Researcher: The target is the head decoration protein from Hyphomicrobiales.

Target sequence: MKGQIKVGMVVGTGAALNVKLGWIPDFVEVFNVTDGDLVTSAFLGWVVPFSSGGTTEIRAGDVIVGATSGATATVTEVLLSSGTWAGGDAAGFFSVRSLTGTFGSENVKVGAGTNDATVTANVVHNVAFAVAAASATGNAALSRFEGVEATDARGFTIGSTVSESAKLLRYVAYRADQ

Starting minibinder sequence: DASLRLRVRPDADGTLQLQVFLVEGRSERLLARARASASSPEERRFVMGMFLFFLKRRFGLSQEEIDDLMRQFDRQMQ

Predicted complex (target, then binder):
């Protein structure tokens, strides 16, 4: 699937505000154009921690399959925190999309191949980050909006703290290419 | 220069509250903040992973810079 980007504007309502994109972004920035002093950014992708990366590197675009759970996800990005694939001890994080099922603490493979890493535990999401003078640390300053696919309701939510009533908000939403 | 600050606060029921701050060294301005609850070491790793992806996307960090941040972070988690 190709990467997508949307740049747009909305007017804050004083309450949580859903921005419909037709897709789930993995990164969003929101600018308060009216006040000019607030930038709120968030990574909204799913993260799967891994260790024991084998000699067969797992790359963006690969579909990982849980050896026990049968869960599947498409890797969008790999961050190494230690080790190397060549050394057989790669460890770090996958950012993923198209998650089906739930990974446990288990081995994963690429498609029907051999086990190529060990993943740990469930994904965590709905974490918001504030940048610059912004101090929006409350519940879901920015979060995923999981609407029904048939209505193209998917996107992201701007929490009430950022969605200030009558303020013009500009946003950039991005989903990484696979 | 930027510095990474980890704050860990236990709740009464043993749940850990995790806060990670990235502060610009010269101005001490807050560049990024992440918050999550973690009931296990795996949840702490989720928060680290999300924070690293955020920093890479927001600031364009190289893998070498990410490696440095991870070593620094790991030392603070010991």
């Amino acid at each position: 699937m190709k990467g997508q980007i949307k740049v747009g504007m909305v007017v804050g309502t004083g309450a949580a505000l859903n921005v419909k994109l037709g897709w789930i972004p993995d990164f969003v920035e929101v600018f308060n154009v009216t006040d000019g002093d607030l930038v709120t950014s968030a990574f909204l992708g799913w993260v799967v921690p891994f260790s024991s990366g084998g000699t067969t590197e797992i790359r963006a675009g690969d579909v990982i399959v849980g050896a026990t759970s049968g869960a599947t996800a498409t890797v969008t990005e790999v961050l190494l925190s230690s080790g190397t694939w060549a050394g057989g001890d790669a460890a770090g994080f996958f950012s993923v999309r198209s998650l089906t099922g739930t990974f446990g603490s288990e081995n994963v493979k690429v498609g029907a191949g051999t086990n190529d890493a060990t993943v740990t535990a469930n994904v965590v999401h709905n974490v918001a980050f504030a940048v610059a003078a912004a101090s929006a640390t409350g519940n879901a300053a920015l979060s995923r909006f999981e609407g029904v696919e048939a209505t193209d309701a998917r996107g992201f939510t701007i929490g009430s703290t950022v969605s200030e009533s009558a303020k013009l908000l500009r946003y950039v939403a991005y989903r990484a290419d696979q | 220069d930027a510095s990474l600050r980890l704050r860990v606060r236990p709740d009464a029921d043993g749940t850990l509250q995790l806060q990670v701050f990235l502060v610009e060294g010269r101005s001490e301005r807050l560049l990024a903040r992440a918050r999550a609850s973690a009931s296990s070491p795996e949840e702490r790793r989720f928060v680290m992973g999300m924070f690293l992806f955020f920093l890479k996307r927001r600031f364009g960090l190289s893998q070498e810079e990410i490696d440095d941040l991870m070593r620094q972070f790991d030392r603070q988690m010991q």

Modeller: All structures and outcomes here are computed rather than measured, with the effect of each change inferred from a prediction of the complex.

Researcher: What does Arg35Ala, in the binder's third strand, do?

Modeller: This candidate is predicted to bind more tightly and becomes the incumbent. The arginine rests against target Thr137, while alanine only grazes Val127, Gly138 and Asn139. Binder Arg33 gains a hydrogen bond to target Ala134's backbone, and binder Met70 reaches target Phe93, so removing a long side chain may let the binder settle better.

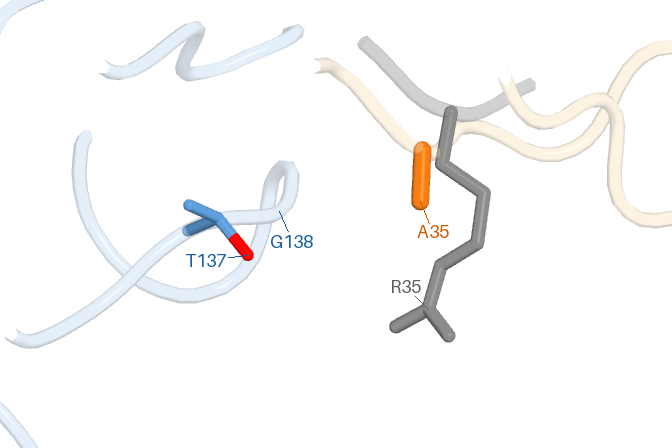
Arg35Ala, with the old side chain gray, the new one orange, and target Thr137 and Gly138 blue. The close-ups each come from a single predicted structure, whose polar contacts are dashed; some don't hold up in repeat predictions, and the text doesn't count them.

Researcher: With Ala35 kept, what about Val47Glu in the first helix?

Modeller: It is predicted to bind far more weakly and is dropped. The valine lies against target His125, and with glutamate no reliable complex emerges. A charge may be costly in this partly covered spot.

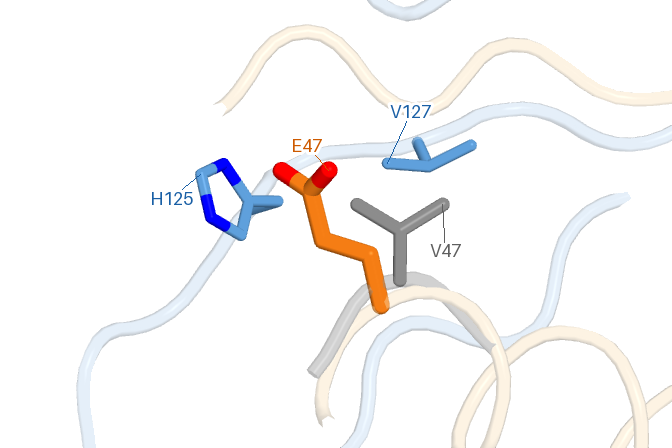
Val47Glu laid onto the earlier design's pose, near target His125 and Val127.

Researcher: And Arg33Glu/Ala35Leu/Gln63Ile, spanning the third strand and second helix?

Modeller: The incumbent stays, as this candidate is predicted to bind much more weakly. Before the changes, binder Arg33 hydrogen-bonds to the target backbone at Ala130 and Ala134, and binder Gln63 at Leu80, while Ala35 makes only light contact. The new placement is uncertain, and no single change can be blamed.

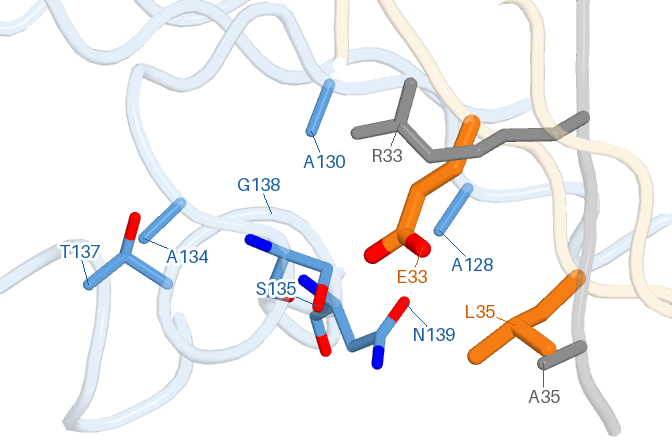
Arg33Glu/Ala35Leu, with target residues including Ala130, Ala134 and Thr137.

Researcher: How does Phe54Asn in the first helix fare?

Modeller: It is predicted to bind far more weakly, so phenylalanine stays. The ring sits among target Phe27, Ser41, Ala42 and Phe129. Asparagine yields no dependable pose, probably because a small polar amide cannot cover this largely nonpolar patch.

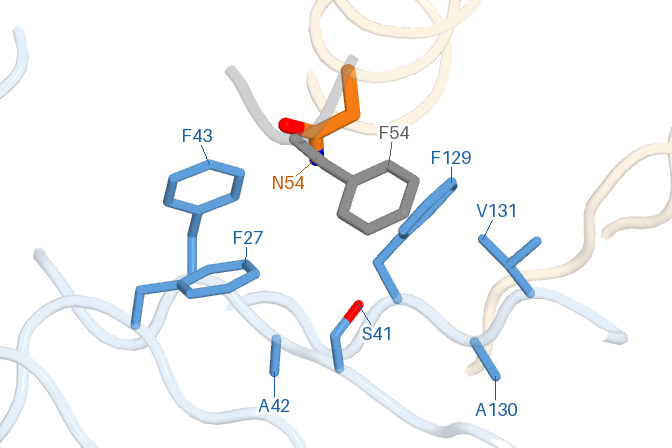
Phe54Asn, with target residues including Phe27, Ser41, Ala42 and Phe129.

Researcher: What about Phe46Ile/Met50Ala/Asp67Arg, across both helices?

Modeller: Predicted to bind more tightly, this becomes the incumbent. Ile46 keeps the phenylalanine's contacts with target Val47, Pro49 and Val123. Ala50 touches target Phe43 and Val127, where methionine reached Val47, His125 and Phe129. Aspartate hardly meets the target, whereas Arg67 lies along its Ser81 and Ser82 and hydrogen-bonds to the Gly83 backbone. A closer fit of the first helix and a grip on this loop may both help, but their shares cannot be separated.

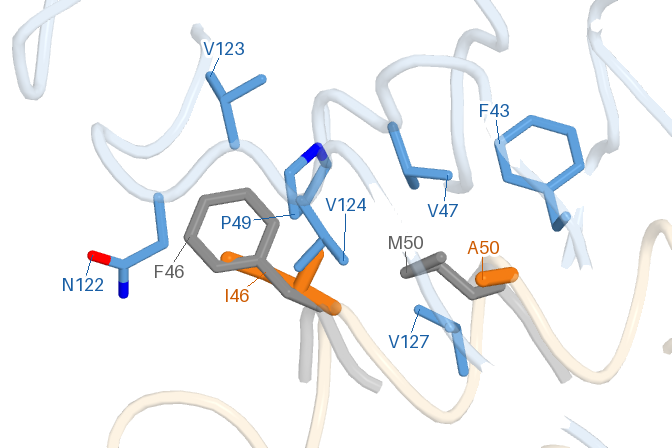
Phe46Ile/Met50Ala, with target residues including Phe43, Val47, Pro49 and Val123.

Researcher: Carrying those three forward, what does Phe53Pro do?

Modeller: That candidate is predicted to bind much more weakly and is discarded. Binder Phe53 nestles among target Phe43, Val47, Glu77, Leu79 and the stretch from Phe93 to Ser95. With proline the binder has no trustworthy placement, likely because it loses that packing and its first helix is disturbed.

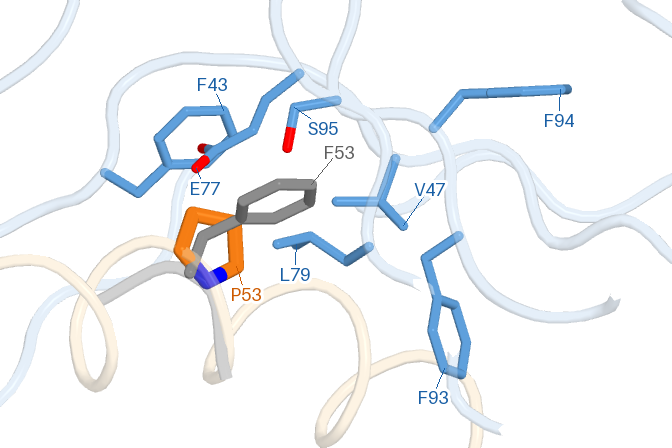
Phe53Pro, with target residues including Phe43, Val47, Leu79 and Phe93.

Researcher: And Leu30Glu, in the third strand?

Modeller: It is predicted to bind more tightly and takes over as the incumbent. Neither side chain has a lasting contact with the target, so direct contacts do not explain the gain. Along the strand, the backbone hydrogen bond with target Ala130 moves from binder Ala35 to Arg33, and binder Ala34 replaces Ala36 against target Phe129, suggesting an indirect effect.

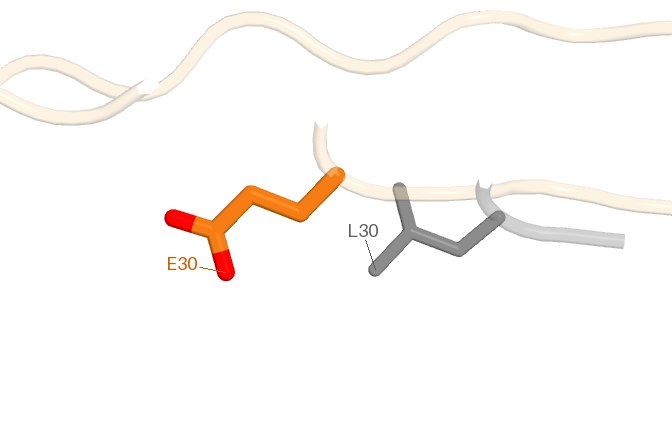
Leu30Glu, with the old binder laid onto the new pose and no target residue close enough to draw.

Researcher: With Glu30 in place, how about Ile46Asn/Phe53Leu/Arg67Gln in the helices?

Modeller: This combination is predicted to bind more weakly and is set aside. Asn46 gains a backbone hydrogen bond with target His125 but leaves Val47 and Pro49. Leu53 misses target Phe43, Phe93 and Phe94, and Gln67 lacks the bond to target Gly83. Any of these losses could contribute.

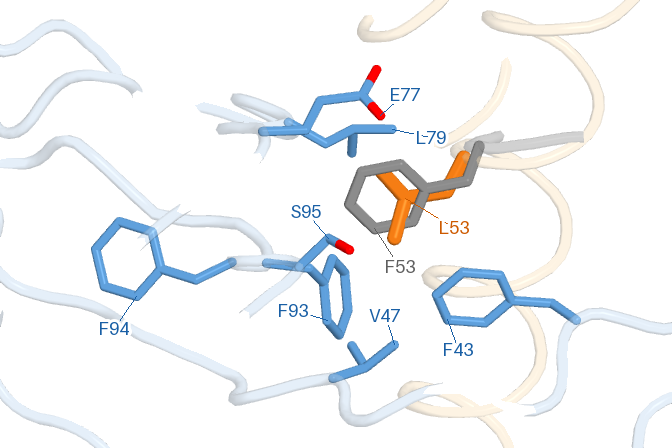
Phe53Leu, with target residues including Phe43, Leu79, Phe93 and Phe94.

Researcher: What happens with Glu43Asp in the first helix?

Modeller: The candidate is predicted to bind far more weakly, so glutamate stays. It only brushes target His125, and the shorter aspartate has no consistent contact. Binder Arg33 and Ala34 lose their hold on target Ala130 and Phe129, while binder Gln17 and Gln19 meet target residues 134 to 136. That rearrangement may matter, as the local contacts hardly explain so large an effect.

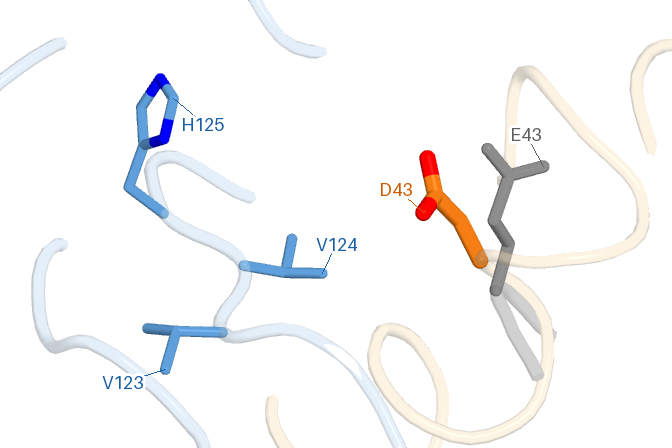
Glu43Asp beside target Val123, Val124 and His125.

Researcher: And Phe51Leu/Phe54Leu/Gln63Leu, in the helices?

Modeller: It is predicted to bind more weakly, and the incumbent stands. Leu51 newly touches target Val127, and Leu54 adds neighbors such as target Phe43 and Phe129 to Phe27 and Ser41. Leu63 stays against target Leu80, but its side chain cannot hydrogen-bond. Touching more residues need not mean a better fit.

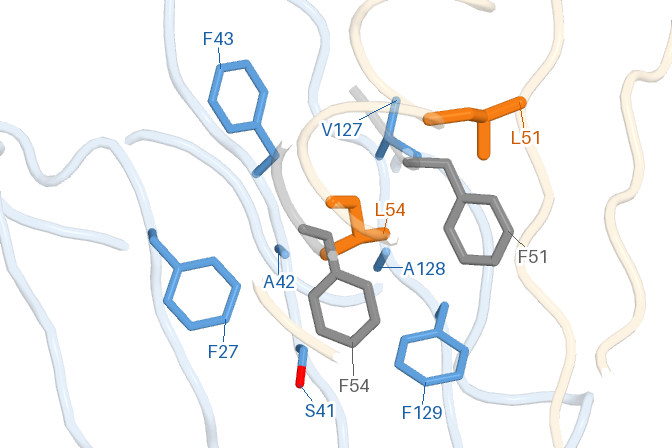
Phe51Leu/Phe54Leu, with target residues including Phe27, Ser41, Val127 and Phe129.

Researcher: What does Arg57Met do in the first helix?

Modeller: It is predicted to bind about as tightly as the incumbent, which stays. Methionine gives up the salt bridge to target Glu77, keeps contact with Phe27 and adds Tyr174. Either the bridge contributes little or the new packing offsets its loss.

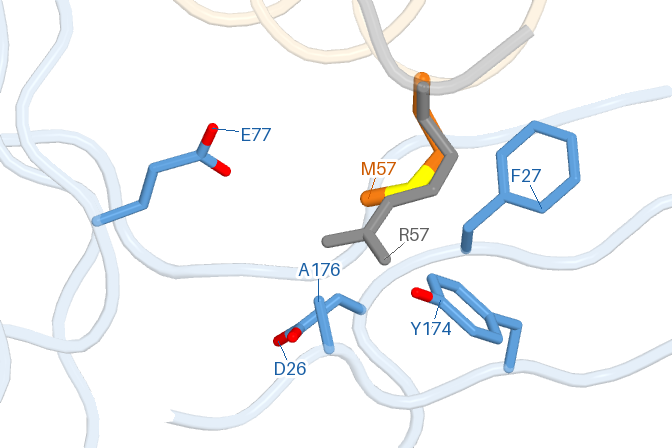
Arg57Met, with target residues including Phe27, Glu77 and Tyr174.

Researcher: How about Arg33Ile/Arg45Gln/Gln63Val, over the third strand and both helices?

Modeller: Predicted binding is essentially unchanged, and the changes are not kept. Ile33 loses the backbone pairing with target Ala130, Gln45 only skims target Phe93 where arginine packed, and Val63 lets go of target Leu80. These contacts seem dispensable, at least in this combination.

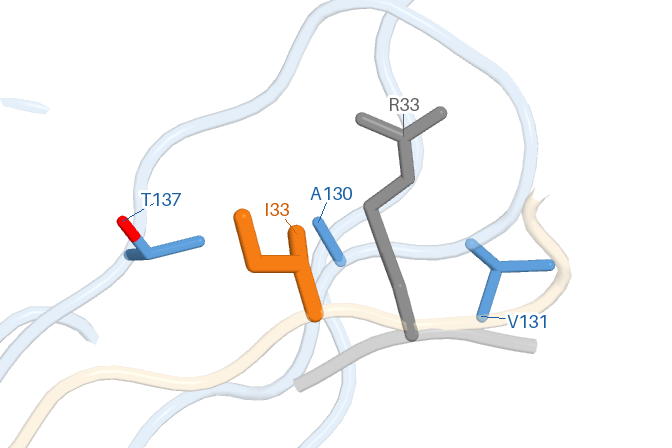
Arg33Ile beside target Ala130, Val131 and Thr137.

Researcher: And Arg58Gln, in the first helix?

Modeller: With glutamine the binder is predicted to bind more weakly, so arginine stays. Its salt bridge with target Glu29 gives way to glancing contact with Glu29 and Val131, and the third strand's pairing shifts. Since this change stands alone, it suggests that the charge pair is useful.

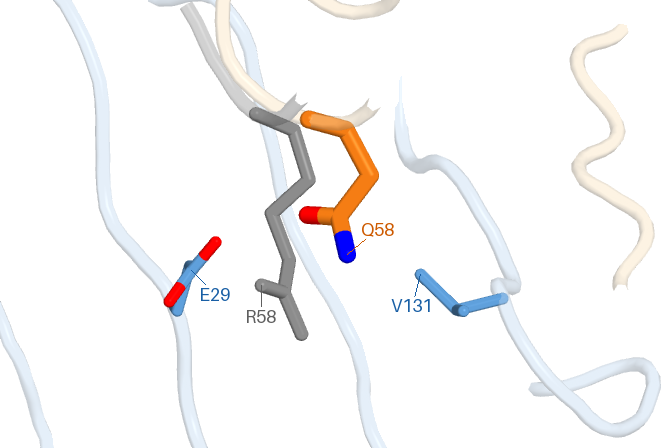
Arg58Gln beside target Glu29 and Val131.

Researcher: What about Phe53Leu/Phe54Ile/Gln63Leu?

Modeller: This candidate is predicted to bind much more weakly and is dropped. Leu53 again misses target Phe43, Phe93 and Phe94. Ile54 leaves target Phe27 and Ser41 for Ala42, Phe43, Val127 and Phe129, and Leu63 loses the bond to target Leu80. Aliphatic side chains may fill this aromatic surface less well than two rings, though no change is isolated.

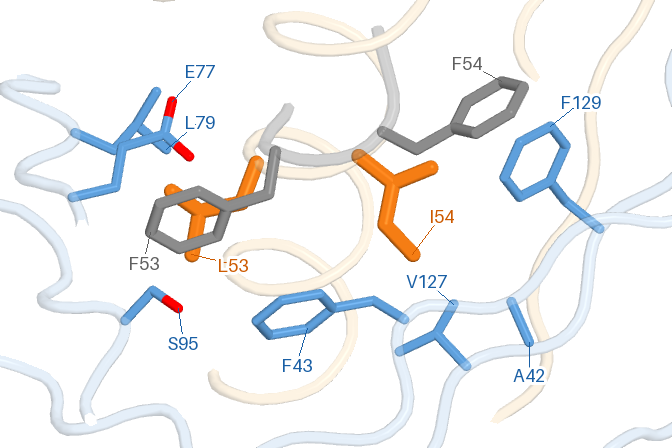
Phe53Leu/Phe54Ile, with target residues including Phe43, Leu79 and Phe129.

Researcher: How does Gly49Thr/Leu52Phe/Gln63Ile, also in the helices, fare?

Modeller: It is predicted to bind far more weakly, leaving the incumbent in place. There, binder Gly49 sits just within reach of target Leu79 and Phe93, binder Leu52 leans on that same Phe93, and binder Gln63 bonds to target Leu80. Added bulk at 49 and 52 may crowd the interface, but the new arrangement is too uncertain to tell.

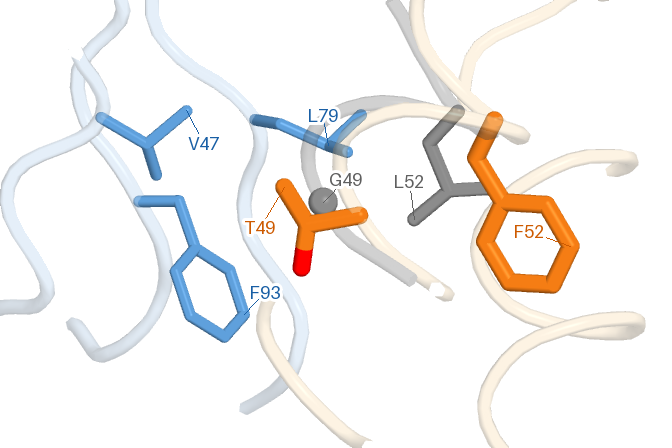
Gly49Thr/Leu52Phe near target Val47, Leu79 and Phe93.

Researcher: And Glu43Ser/Ala50Ile/Arg58Trp, all in the first helix?

Modeller: The result is predicted to bind much more weakly and is not kept. Ser43 loses the faint touch on target His125, and Ile50 reaches beyond target Phe43 to Val47, Val124, Val127 and Phe129. Trp58 trades the salt bridge with target Glu29 for packing and a hydrogen bond to Ser41. The binder moves and its Phe53 parts from target Phe43, perhaps because the larger side chains displace the helix.

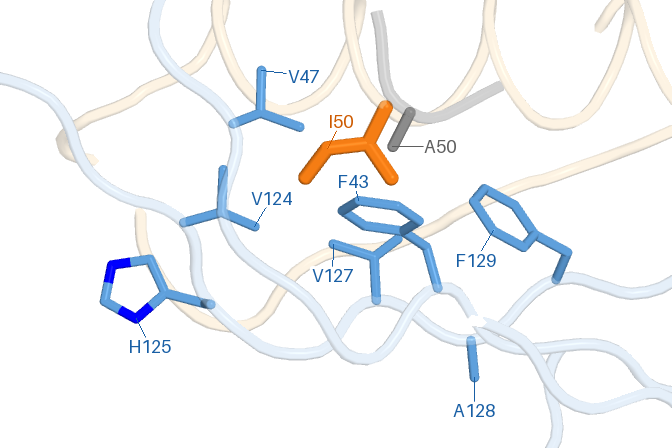
Ala50Ile, with target residues including Phe43, Val47, Val127 and Phe129.

Researcher: What does Phe54Tyr do?

Modeller: The two versions are predicted to bind about equally, so phenylalanine stays. Tyrosine keeps target Phe27 and Ser41 and adds Phe129. The ring apparently preserves the fit, with room for a hydroxyl.

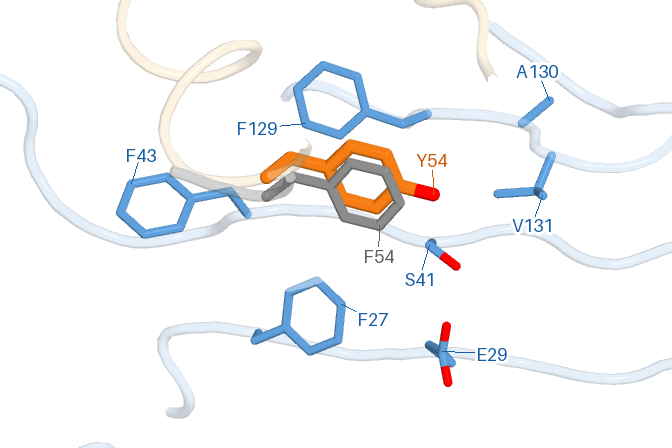
Phe54Tyr, with target residues including Phe27, Ser41 and Phe129.

Researcher: And Arg57Tyr?

Modeller: It is predicted to bind about as tightly, and the incumbent remains. Tyrosine stays against target Phe27, adds Phe43, and replaces the Glu77 salt bridge with a hydrogen bond. As with methionine, a positive charge seems unnecessary here.

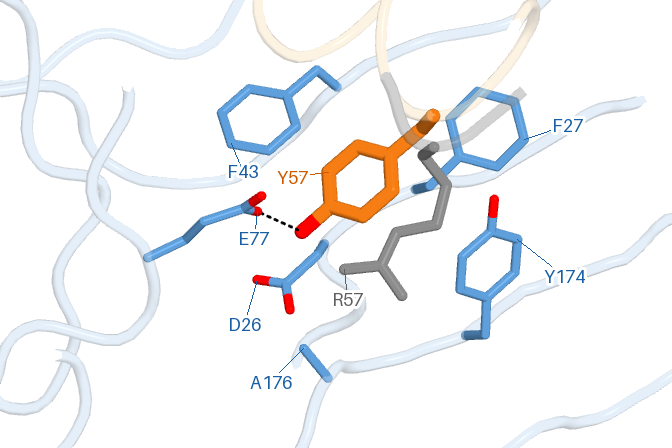
Arg57Tyr, with target residues including Phe27, Phe43 and Glu77.

Researcher: Which design is best overall?

Modeller: The one carrying Leu30Glu/Arg35Ala/Phe46Ile/Met50Ala/Asp67Arg. It is predicted to bind far more tightly than the start, and its interface is modelled with confidence.

Final sequence: DASLRLRVRPDADGTLQLQVFLVEGRSERELARAAASASSPEERRIVMGAFLFFLKRRFGLSQEEIRDLMRQFDRQMQ

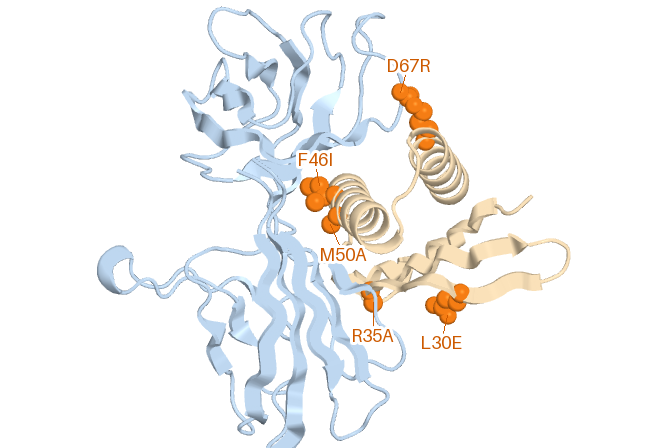
The whole final complex, with the target pale blue, the binder pale orange, and side chains that differ from the start as orange spheres.

Researcher: What does this target want from a binder?

Modeller: The predictions favor a first helix with two aromatic anchors: phenylalanine at 53, among target Phe43, Val47, Leu79 and Phe93, and phenylalanine or tyrosine at 54, against target Phe27 and Ser41. They also favor binder Arg58 opposite target Glu29, whereas position 57 accepts arginine, methionine or tyrosine. In the third strand, they prefer a small alanine at 35 and, for unclear reasons, glutamate at 30.

Combined changes give less certain support to a nonpolar isoleucine at binder position 46, small residues at 49 and 50, and Arg67 reaching the target's Ser81 to Gly83 loop.

On the binder, the predictions argue against proline at 53, asparagine at 54, glutamate at 47 and even the conservative aspartate at 43. They also disfavor the combinations that replace the anchor rings with aliphatic side chains or add bulk at 49, 50 and 52.